# Remodeling a Helical Minibinder against the Alanine and Proline Loops of Cu-Zn Superoxide Dismutase

The target is the Cu-Zn superoxide dismutase, an enzyme that converts superoxide into oxygen and hydrogen peroxide.

Target sequence: MVNAIAVLQGAAAAVFGYVSFHQCGPNDSTAIFANLTGVPPGKHGLHVHQYGDLTNGCDSLGGHYNPFNHTHGGPTDKIRHVGDFGNVEVGEDGTAIFKLNMENVNLLGPHSIIGRGVVLHSGEDDLGQGDSPDSKTTGNAGTRLACGVIGFPSETTN

The site poses an awkward chemical problem. One edge is a run of small residues, Ala11 to Ala14, which offers little side chain to hold. Beside it lies the loop Gly38-Val39-Pro40-Pro41-Gly42, rigid and largely nonpolar. Glu92 and Asp93 add negative charge, while Ser122 and Thr143 offer polar groups at the far side. A binder must therefore cover shallow nonpolar ground while meeting the exposed polar backbone around it. The starting point was a 93-residue helical minibinder that faces the site mainly with its third and fourth helices.

Starting design: GMTVLEKTRRFIRKMGMSAEEFYDFMADFIKENFPRYAGWFKNVYKNLQKHPAGADGYDRQLANALAEVAAQFMENQMKPGAKRKLLRILRRA

The two are predicted to dock like this:
């Protein structure tokens, strides 16, 4: 049983929240939960990025984490990046609760997402279904609105 | 040229606006042109009032944080026509 958390902060101090992860054992599905505030209403792409490097804000996190060399997709697609979590739907008050269970998202082993980045994007992820080449890489989700590094929560010793 | 954020900060300084005055200006514009975003912007302002950023005085910290939010909204969420309308207002003042 492994838990992980990324605290998300935007370039403007207004966006705040976290994404948490829970995996019972190796090769089990991973439960993903997010609680976000200060986000403009609408759909926003949420992805795991390759690096946990915040030296240049969210830009130094690199591209989508893609250890299996797949194209971008939605969370239910067979072909997708490991961290293709789809869209968070944000209400008119600027808050969201997001829940997802995914296969092949690991907190242990050589493809663990721990130490990597999470990015909430400014726009809607087209889930690989858009008309441009960027649909298959970024999902046309726009700029990086908020981001954080995936680490261990303080209560993992329970 | 100047970024949207730099133009926004110049406008606030040129007009001598407090954070509340800039909030009221932007909130009115959002309510008129993008009403679905009005609730979000109000809640952002309330949250920023609790957690001001930076080392400068409270009002300046709050105005700077609001300017960053407004600039991001203009770049990421506003349609080009409304963005141009607002930038024209920011330039003339």
């Amino acid at each position: 049983m492994v838990n992980a958390i990324a605290v998300l902060q935007g370039a403007a101090a207004a966006v705040f929240g976290y994404v948490s992860f829970h995996q019972c054992g190796p090769n089990d599905s991973t439960a993903i939960f997010a609680n976000l505030t200060g986000v403009p209403p609408g759909k926003h792409g949420l992805h795991v990025h390759q690096y946990g490097d915040l030296t240049n804000g969210c830009d130094s996190l690199g591209g989508h984490y893609n250890p299996f060399n797949h194209t971008h997709g939605g969370p239910t697609d067979k072909i997708r990046h490991v961290g293709d979590f789809g869209n968070v739907e944000v209400g008119e008050d600027g808050t969201a609760i997001f829940k997802l269970n995914m296969e092949n998202v690991n907190l242990l082993g050589p493809h663990s997402i721990i130490g990597r980045g999470v990015v909430l994007h400014s726009g809607e992820d087209d889930l690989g279904q858009g008309d441009s080449p960027d649909s298959k890489t970024t999902g046309n989700a726009g700029t990086r609105l908020a981001c954080g590094v995936i680490g261990f929560p303080s209560e993992t010793t329970n | 040229g100047m970024t949207v954020l730099e133009k926004t900060r110049r406008f606030i300084r040129k007009m001598g606006m407090s954070a509340e005055e800039f909030y009221d200006f932007m909130a009115d514009f959002i309510k008129e042109n993008f009403p679905r975003y009005a609730g979000w912007f109000k809640n952002v302002y309330k949250n920023l009032q609790k957690h001001p950023a930076g080392a400068d005085g409270y009002d300046r910290q709050l105005a700077n944080a609001l300017a960053e939010v407004a600039a991001q909204f203009m770049e990421n969420q506003m349609k080009p026509g409304a963005k141009r309308k607002l930038l024209r207002i920011l330039r003339r003042a």

Structures and outcomes here are all computed: each verdict reflects how a structure prediction model sees the interface, and nothing was measured at the bench.

## 1. Arg36 to Ile and Val44 to Ser

Both positions lie on helix 3 of the binder. Arg36 made only slight contact with target Pro41, Gly42 and Glu92, whereas Val44 sat firmly against Gly38. With both changes in place, computed binding went far down, and the starting design remained the best so far. Ile36 still grazed Pro41 and Glu92, and Ser44 touched Ala14 and Gly38 only lightly. A likely reason is that serine, smaller and more polar than valine, covers the nonpolar surface less well, though the Arg36 change may have contributed.

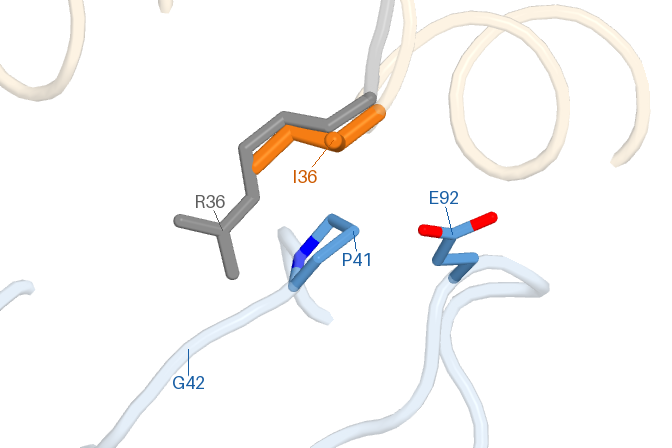
Arg36 to Ile, with the old side chain in gray, the new one in orange and target residues Pro41, Gly42 and Glu92 in blue. Each close-up shows one of several predicted models, with close polar atoms joined by dashes; the text goes by what most predictions agree on, which may be fewer bonds.

## 2. Trp40 to Asn and Val44 to Thr

Trp40, at the middle of helix 3, lay across target Gly38, Val39, Pro40, Pro41 and Gly94. Its side chain hydrogen-bonded to the backbone of Gly38, and its own backbone to that of Glu92. Val44 again rested on Gly38. This mutant was expected to be a far weaker binder, and it was not carried forward. The model no longer placed either new residue reliably against the target. The loss of a large aromatic surface over the prolines probably matters here, but the two changes were not separated.

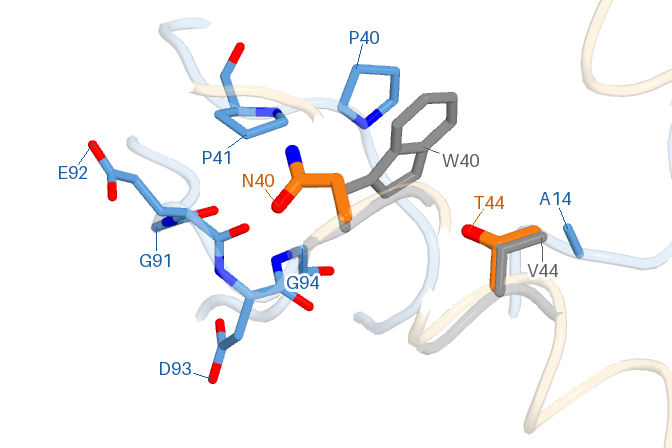
Trp40 to Asn and Val44 to Thr, laid onto the earlier design's pose, with target residues Ala14, Pro40, Pro41, Gly91, Glu92, Asp93 and Gly94.

## 3. Val44 to Ile and Gln72 to Arg

This mutant enlarged Val44, which contacted target Gly38, and replaced Gln72 on helix 4, which lightly touched Ala11, Ala12 and Leu145. The pair was predicted to be severely damaging, so the starting design was kept once more. Yet the contacts had grown: Ile44 reached Ala14 as well as Gly38, Arg72 lay against Ala11, and the binder's Arg36 settled on Pro41. The listed contacts therefore do not explain the fall. Added bulk or charge beside the small alanines may have been poorly accommodated.

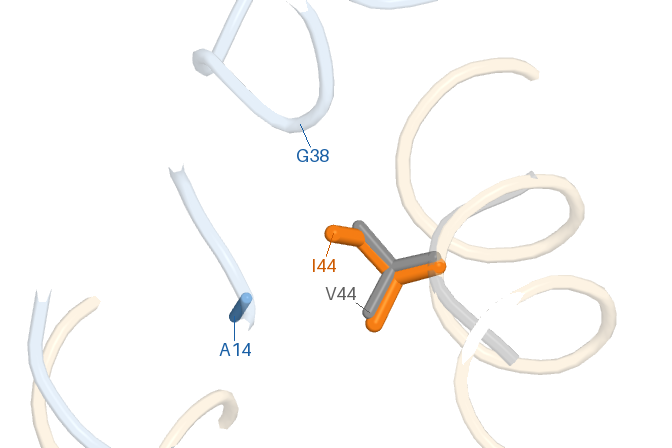
Val44 to Ile, with target residues Ala14 and Gly38.

## 4. Asn47 to Arg and Gln77 to Phe

Asn47 on helix 3 had no steady contact with the target. Gln77 on helix 4 lay against Pro40, and its side chain hydrogen-bonded to the backbone of Ser122. The double mutant scored above its parent and became the best design so far, carrying both changes onward. Arg47 now hydrogen-bonded to the backbone of Ala13 and Ala14 and lay along Ala14, while Phe77 covered Pro40, His44 and Ser122. Longer reach at one position and a larger nonpolar surface at the other could each have helped; the gain belongs to the pair.

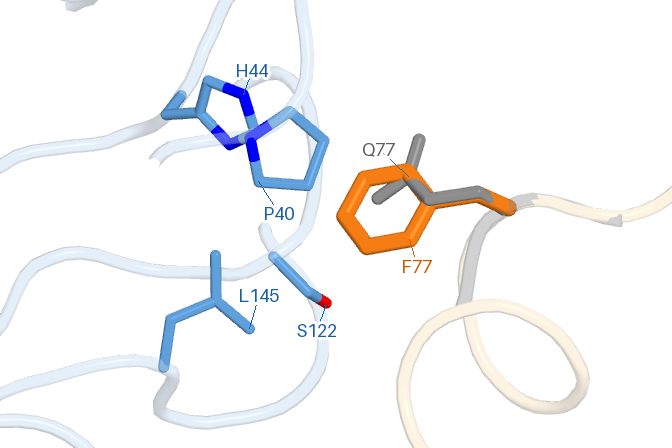
Gln77 to Phe, with target residues Pro40, His44, Ser122 and Leu145.

## 5. Gln61 to Lys and Arg92 to Ala

These changes fell on helices 4 and 5 of the binder, at two residues without steady target contact. The mutant was predicted to be tolerated, with computed binding about level, and the best design so far was left unchanged. Neither Lys61 nor Ala92 gained a contact. Elsewhere, Arg47 lost its hydrogen bond to the backbone of Ala14. Positions this far from the target would be expected to have little direct effect.

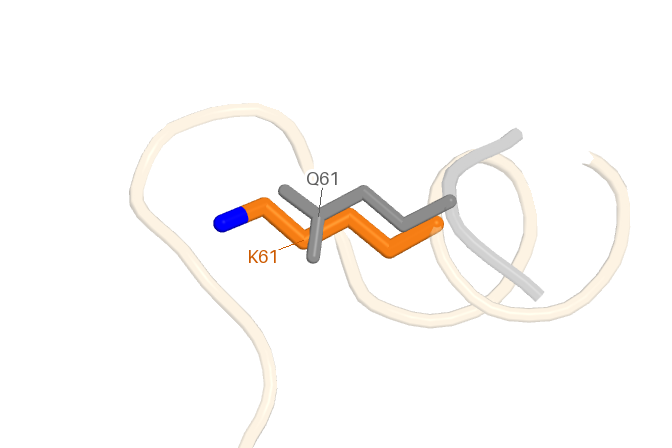
Gln61 to Lys, with no target residue close enough to be drawn.

## 6. Arg47 to Ala and Phe77 to Tyr

Here both positions from the fourth mutant were revisited. Arg47 held the backbone of target Ala13 and Ala14 and lay on Ala14; Phe77 covered Pro40, His44 and Ser122. By the model, this mutant was about as likely to bind as its parent, which was retained. Ala47 made no steady contact, while Tyr77 kept Pro40 and Ser122, lost His44 and gained a side-chain hydrogen bond to the Ser122 backbone. That new bond may have offset the loss of Arg47's contacts, or those contacts may have counted for little.

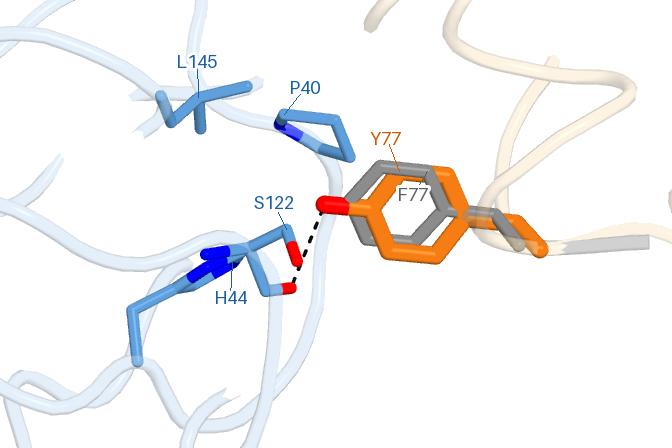
Phe77 to Tyr, with target residues Pro40, His44, Ser122 and Leu145.

## 7. Arg36 to Gln and Tyr37 to Gln

In the best design so far, Arg36 lay on target Pro41 and hydrogen-bonded to its backbone, and Tyr37 covered Pro40 and Pro41. Replacing both with glutamine was predicted to be highly damaging, and the mutant was set aside. The model could not settle either glutamine against the target. Glutamine lacks the aromatic ring that suits proline, a plausible cause at position 37, although the simultaneous loss of Arg36 leaves the blame shared.

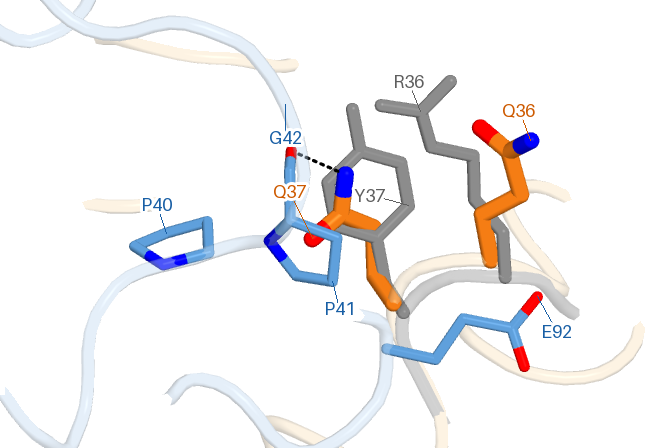
Tyr37 to Gln and Arg36 to Gln, with target residues Pro40, Pro41, Gly42 and Glu92.

## 8. Thr8 to Val and Gly39 to Leu

Thr8, on helix 1, had no steady contact with the target. Gly39, on helix 3, only brushed Glu92 and Asp93. Together the changes were predicted to be advantageous, and the mutant became the best design so far. Leu39 now lay against both Glu92 and Asp93, while Val8 remained away from the target. Leucine offers a side chain where glycine has none, which probably explains the fuller contact, but Thr8 to Val was never tested apart from it.

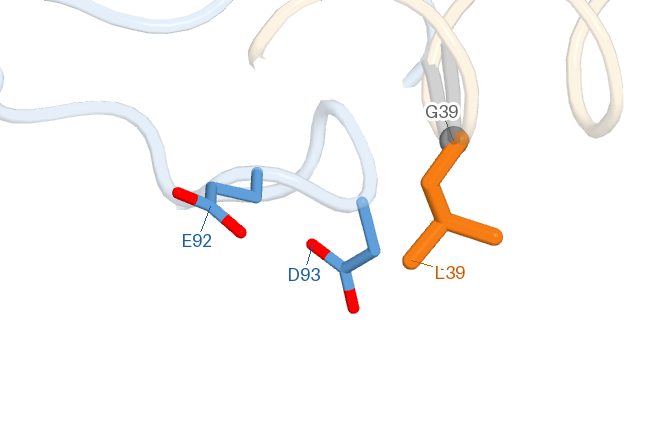
Gly39 to Leu, with target residues Glu92 and Asp93.

## 9. Tyr37 to Trp and Leu39 to Ile

Tyr37 rested on target Pro40 and Pro41, and the newly introduced Leu39 on Glu92 and Asp93. Each was exchanged for a residue of similar character. The mutant scored far below the best design so far and was dropped. Oddly, Trp37 still covered both prolines, and Ile39 still lay on Glu92 and Asp93. The contacts do not account for the drop, and nothing shows which change caused it; a misfit of side-chain shape is one possibility.

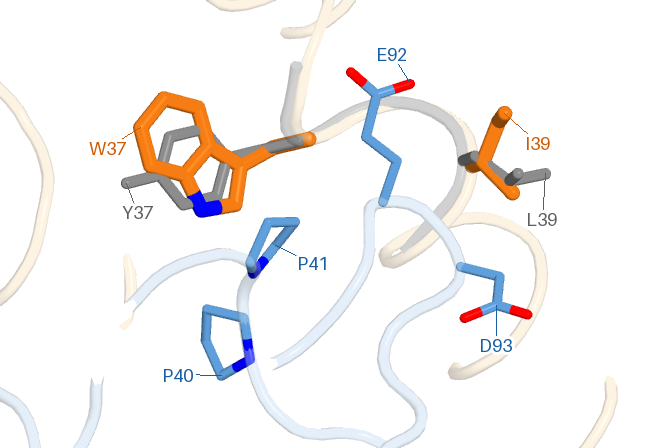
Tyr37 to Trp and Leu39 to Ile, with target residues Pro40, Pro41, Glu92 and Asp93.

## 10. Asn76 to Asp and Phe77 to Gln

Asn76, on helix 4, lay against target Ser122 and hydrogen-bonded to Thr143. Its neighbor Phe77 covered Pro40, His44, Ser122 and Leu145. Computed binding stayed about the same, so the parent was retained. Asp76 preserved both of Asn76's contacts. Gln77 kept Pro40 and recovered a side-chain hydrogen bond to the Ser122 backbone, but gave up His44 and Leu145. Polar bonding may have made up for the lost nonpolar cover.

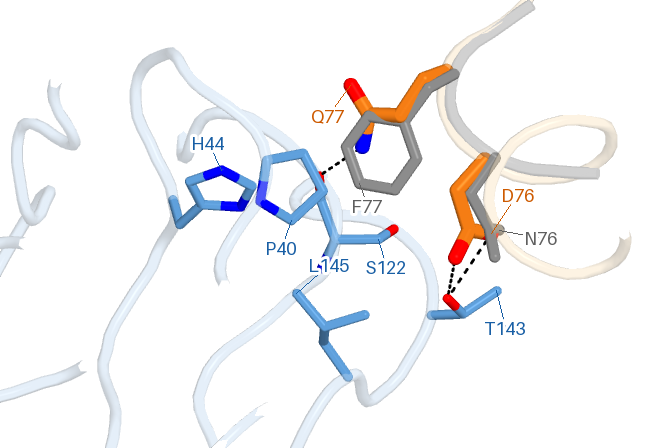
Phe77 to Gln and Asn76 to Asp, with target residues Pro40, His44, Ser122, Thr143 and Leu145.

## 11. Glu68 to Thr and Asn76 to Ser

Glu68 on helix 4 lay against target Ala12, its side chain hydrogen-bonded to that residue's backbone. Asn76 touched Ser122 and hydrogen-bonded to Thr143. No real shift in predicted binding followed, and neither change was kept. Thr68 lost the hydrogen bond but spread over Ala11 and Ala12; Ser76 kept the bond to Thr143 without the contact to Ser122. The smaller side chain of serine fits that last loss.

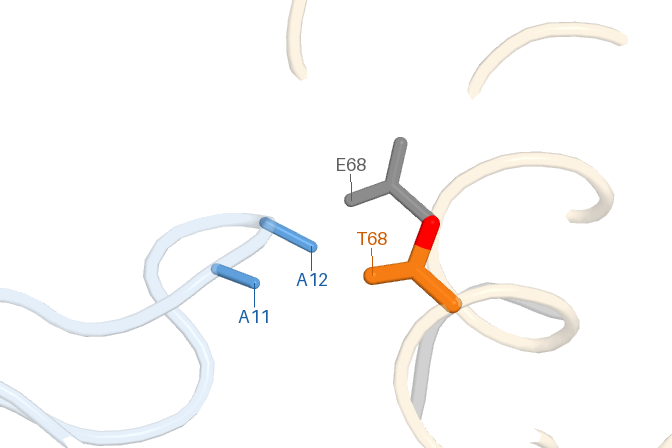
Glu68 to Thr, with target residues Ala11 and Ala12.

## 12. Pro52 to Tyr and Glu68 to Ile

Pro52, toward the end of helix 3, had no steady target contact. Glu68 still held Ala12 through both contact and a hydrogen bond to its backbone. This mutant was expected to be a stronger binder than its parent, and both changes were carried forward. Ile68 stayed on Ala12 without the hydrogen bond, and Tyr52 just reached the same alanine. The binder's Leu48 and His51 gained contact with Ala13, while Gln72 and Phe77 released Leu145. A nonpolar side chain plausibly suits the alanines better than a charged one, though Tyr52 may share the credit.

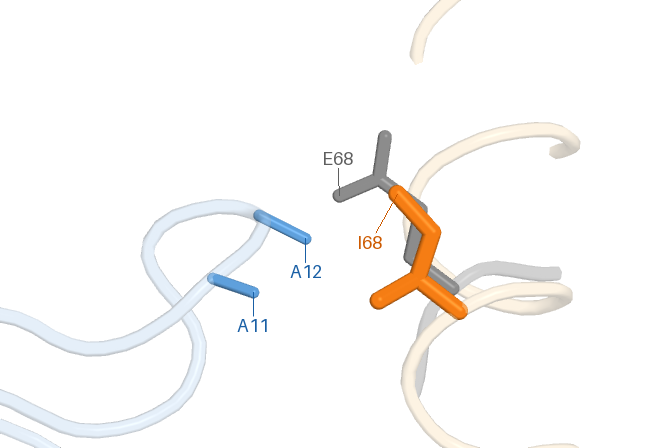
Glu68 to Ile, with target residues Ala11 and Ala12.

## 13. Ala65 to Leu and Gln72 to Asn

Both residues sit on helix 4 and made marginal contacts: Ala65 with target Ala12, and Gln72 with Ala11 and Leu145. The mutant was less likely to bind, by the model, and the best design so far stood. Leu65 came no closer to Ala12 than alanine had. Asn72 kept a faint touch on Leu145 but lost Ala11, as its shorter side chain might suggest. Leu48 and His51 also let go of Ala13. Which change was responsible is unresolved.

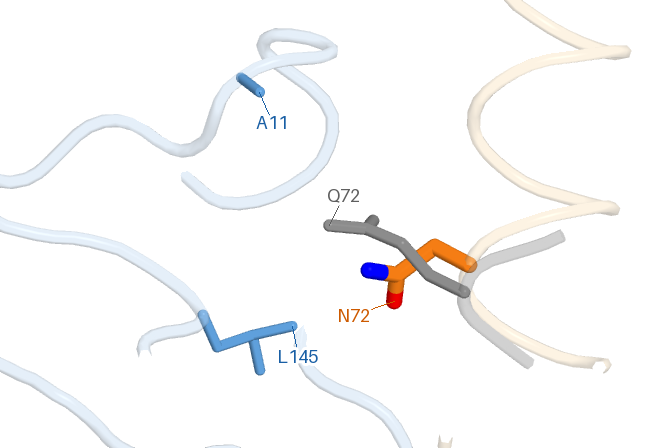
Gln72 to Asn, with target residues Ala11 and Leu145.

## 14. Gln49 to Arg and Ala82 to Val

Gln49 on helix 3 and Ala82 on helix 5 both lacked steady contact with the target. Changing them was predicted to be neutral, and the mutant was not adopted. Arg49 and Val82 made no steady contact either. Distance from the interface is the simplest explanation.

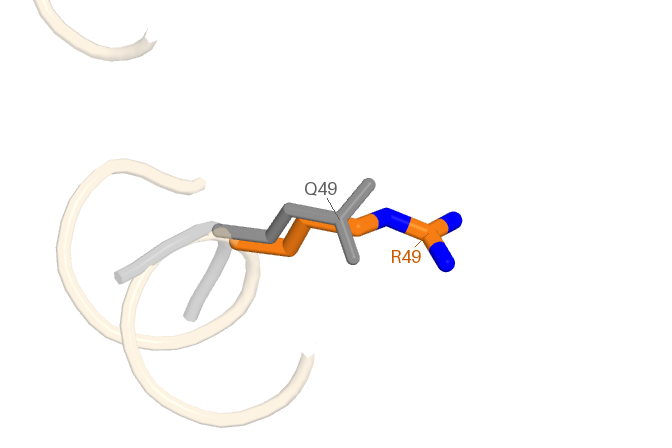
Gln49 to Arg, with no target residue close enough to be drawn.

## 15. His51 to Ile and Met74 to Ala

His51, on helix 3, lay against target Ala13; Met74, on helix 4, had no steady contact. The model rated the mutant on a par with the best design so far, which was kept. Ile51 merely brushed Ala13, and Leu48 lost that residue, but Ile68 extended to Ala11. The contact gained may have balanced those lost.

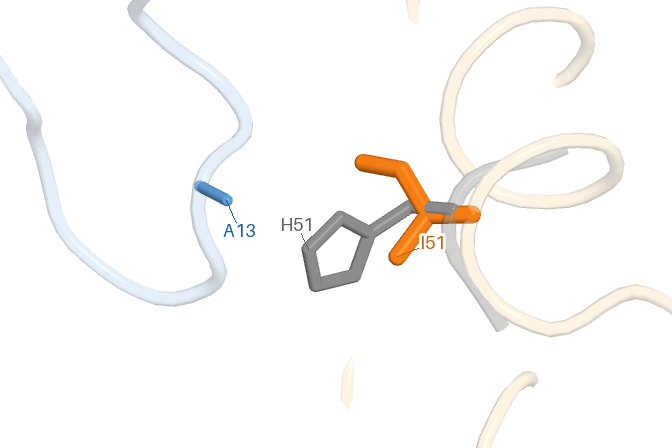
His51 to Ile, with target residue Ala13.

## 16. Phe34 to Val and Ala55 to Ser

These two loop residues of the binder had no steady contact with the target. The changes were predicted to be tolerated, leaving computed binding essentially level and the parent in place. Val34 and Ser55 remained clear of the target, while Gln72 and Phe77 regained contact with Leu145. That regained contact brought no visible benefit.

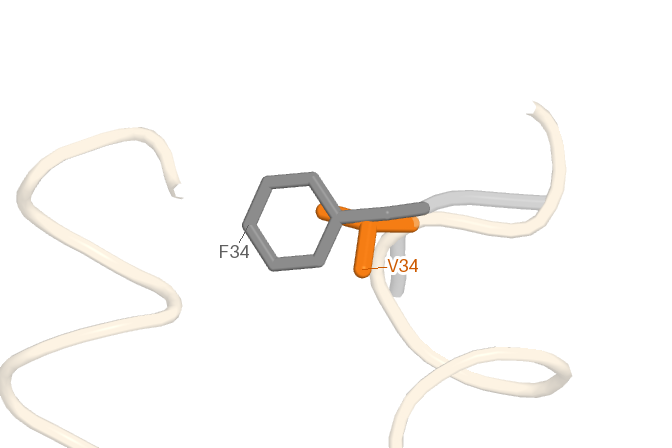
Phe34 to Val, with no target residue close enough to be drawn.

## 17. Tyr37 to Phe and Tyr52 to Trp

Tyr37 covered target Pro40 and Pro41, and Tyr52 only grazed Ala12. The mutant scored neither clearly above nor below its parent, and its changes were not carried forward. Phe37 kept both prolines, but Trp52 lost its touch on Ala12. The binder's Arg47 exchanged its hydrogen bond to the Ala13 backbone for one to the target's Thr37. The tyrosine hydroxyl at position 37 seems dispensable, as the aromatic ring alone held the prolines.

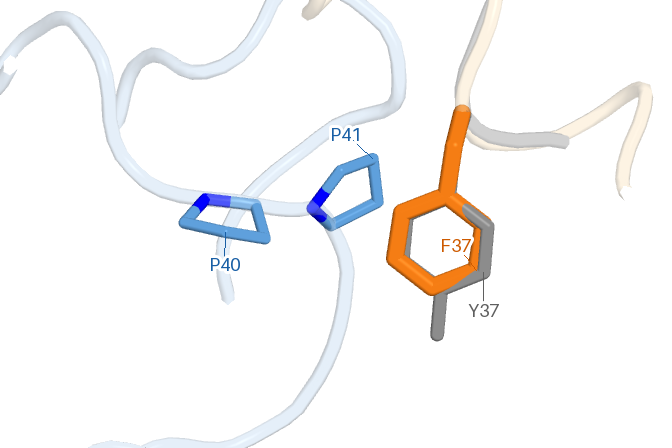
Tyr37 to Phe, with target residues Pro40 and Pro41.

## The final design

The best design overall was the twelfth mutant. It carries Thr8 to Val, Gly39 to Leu, Asn47 to Arg, Pro52 to Tyr, Glu68 to Ile and Gln77 to Phe, and is predicted to bind far better than the starting design.

Final design: GMTVLEKVRRFIRKMGMSAEEFYDFMADFIKENFPRYALWFKNVYKRLQKHYAGADGYDRQLANALAIVAAQFMENFMKPGAKRKLLRILRRA

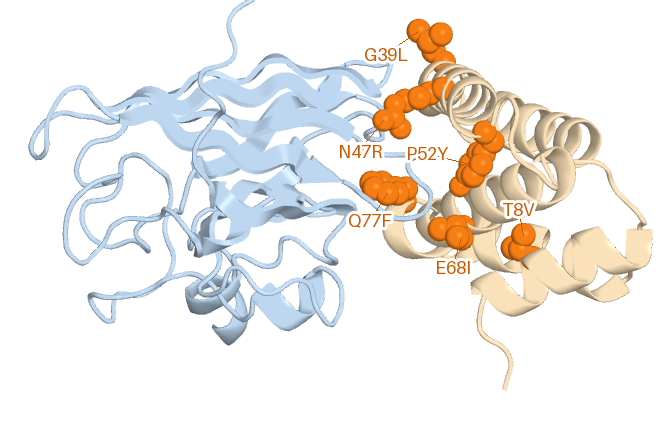
The whole final complex, with the target in pale blue, the binder in pale orange and the side chains that differ from the start as orange spheres.

## What this target wants from a binder

The predictions favor a nonpolar, partly aromatic helix 3 over the proline loop. Position 37 calls for an aromatic ring: tyrosine and phenylalanine served about equally, whereas tryptophan and glutamine appeared only in pairs that fell sharply. Trp40 has the broadest contacts and is best kept, although its one replacement was paired with a change at Val44. Valine looks best at 44, since serine, threonine and isoleucine all came with large predicted losses, each alongside another change. Leucine is favored at 39, beside Glu92 and Asp93. Arg36 is worth keeping on Pro41, with less certainty.

Near the alanines, a medium-sized nonpolar residue such as Ile68 is favored, while Gln72 is safer left alone: arginine and asparagine there both came in losing pairs. Arg47 can reach the backbone, but its loss was tolerated when Tyr77 came with it. Across from Ser122 and Thr143, position 76 needs a small polar side chain, and 77 accepts phenylalanine, tyrosine or glutamine. What the predictions advise against is stripping the aromatic cover from the prolines, reshaping position 44, or counting on contacts alone, since some mutants that kept or gained them still fell far.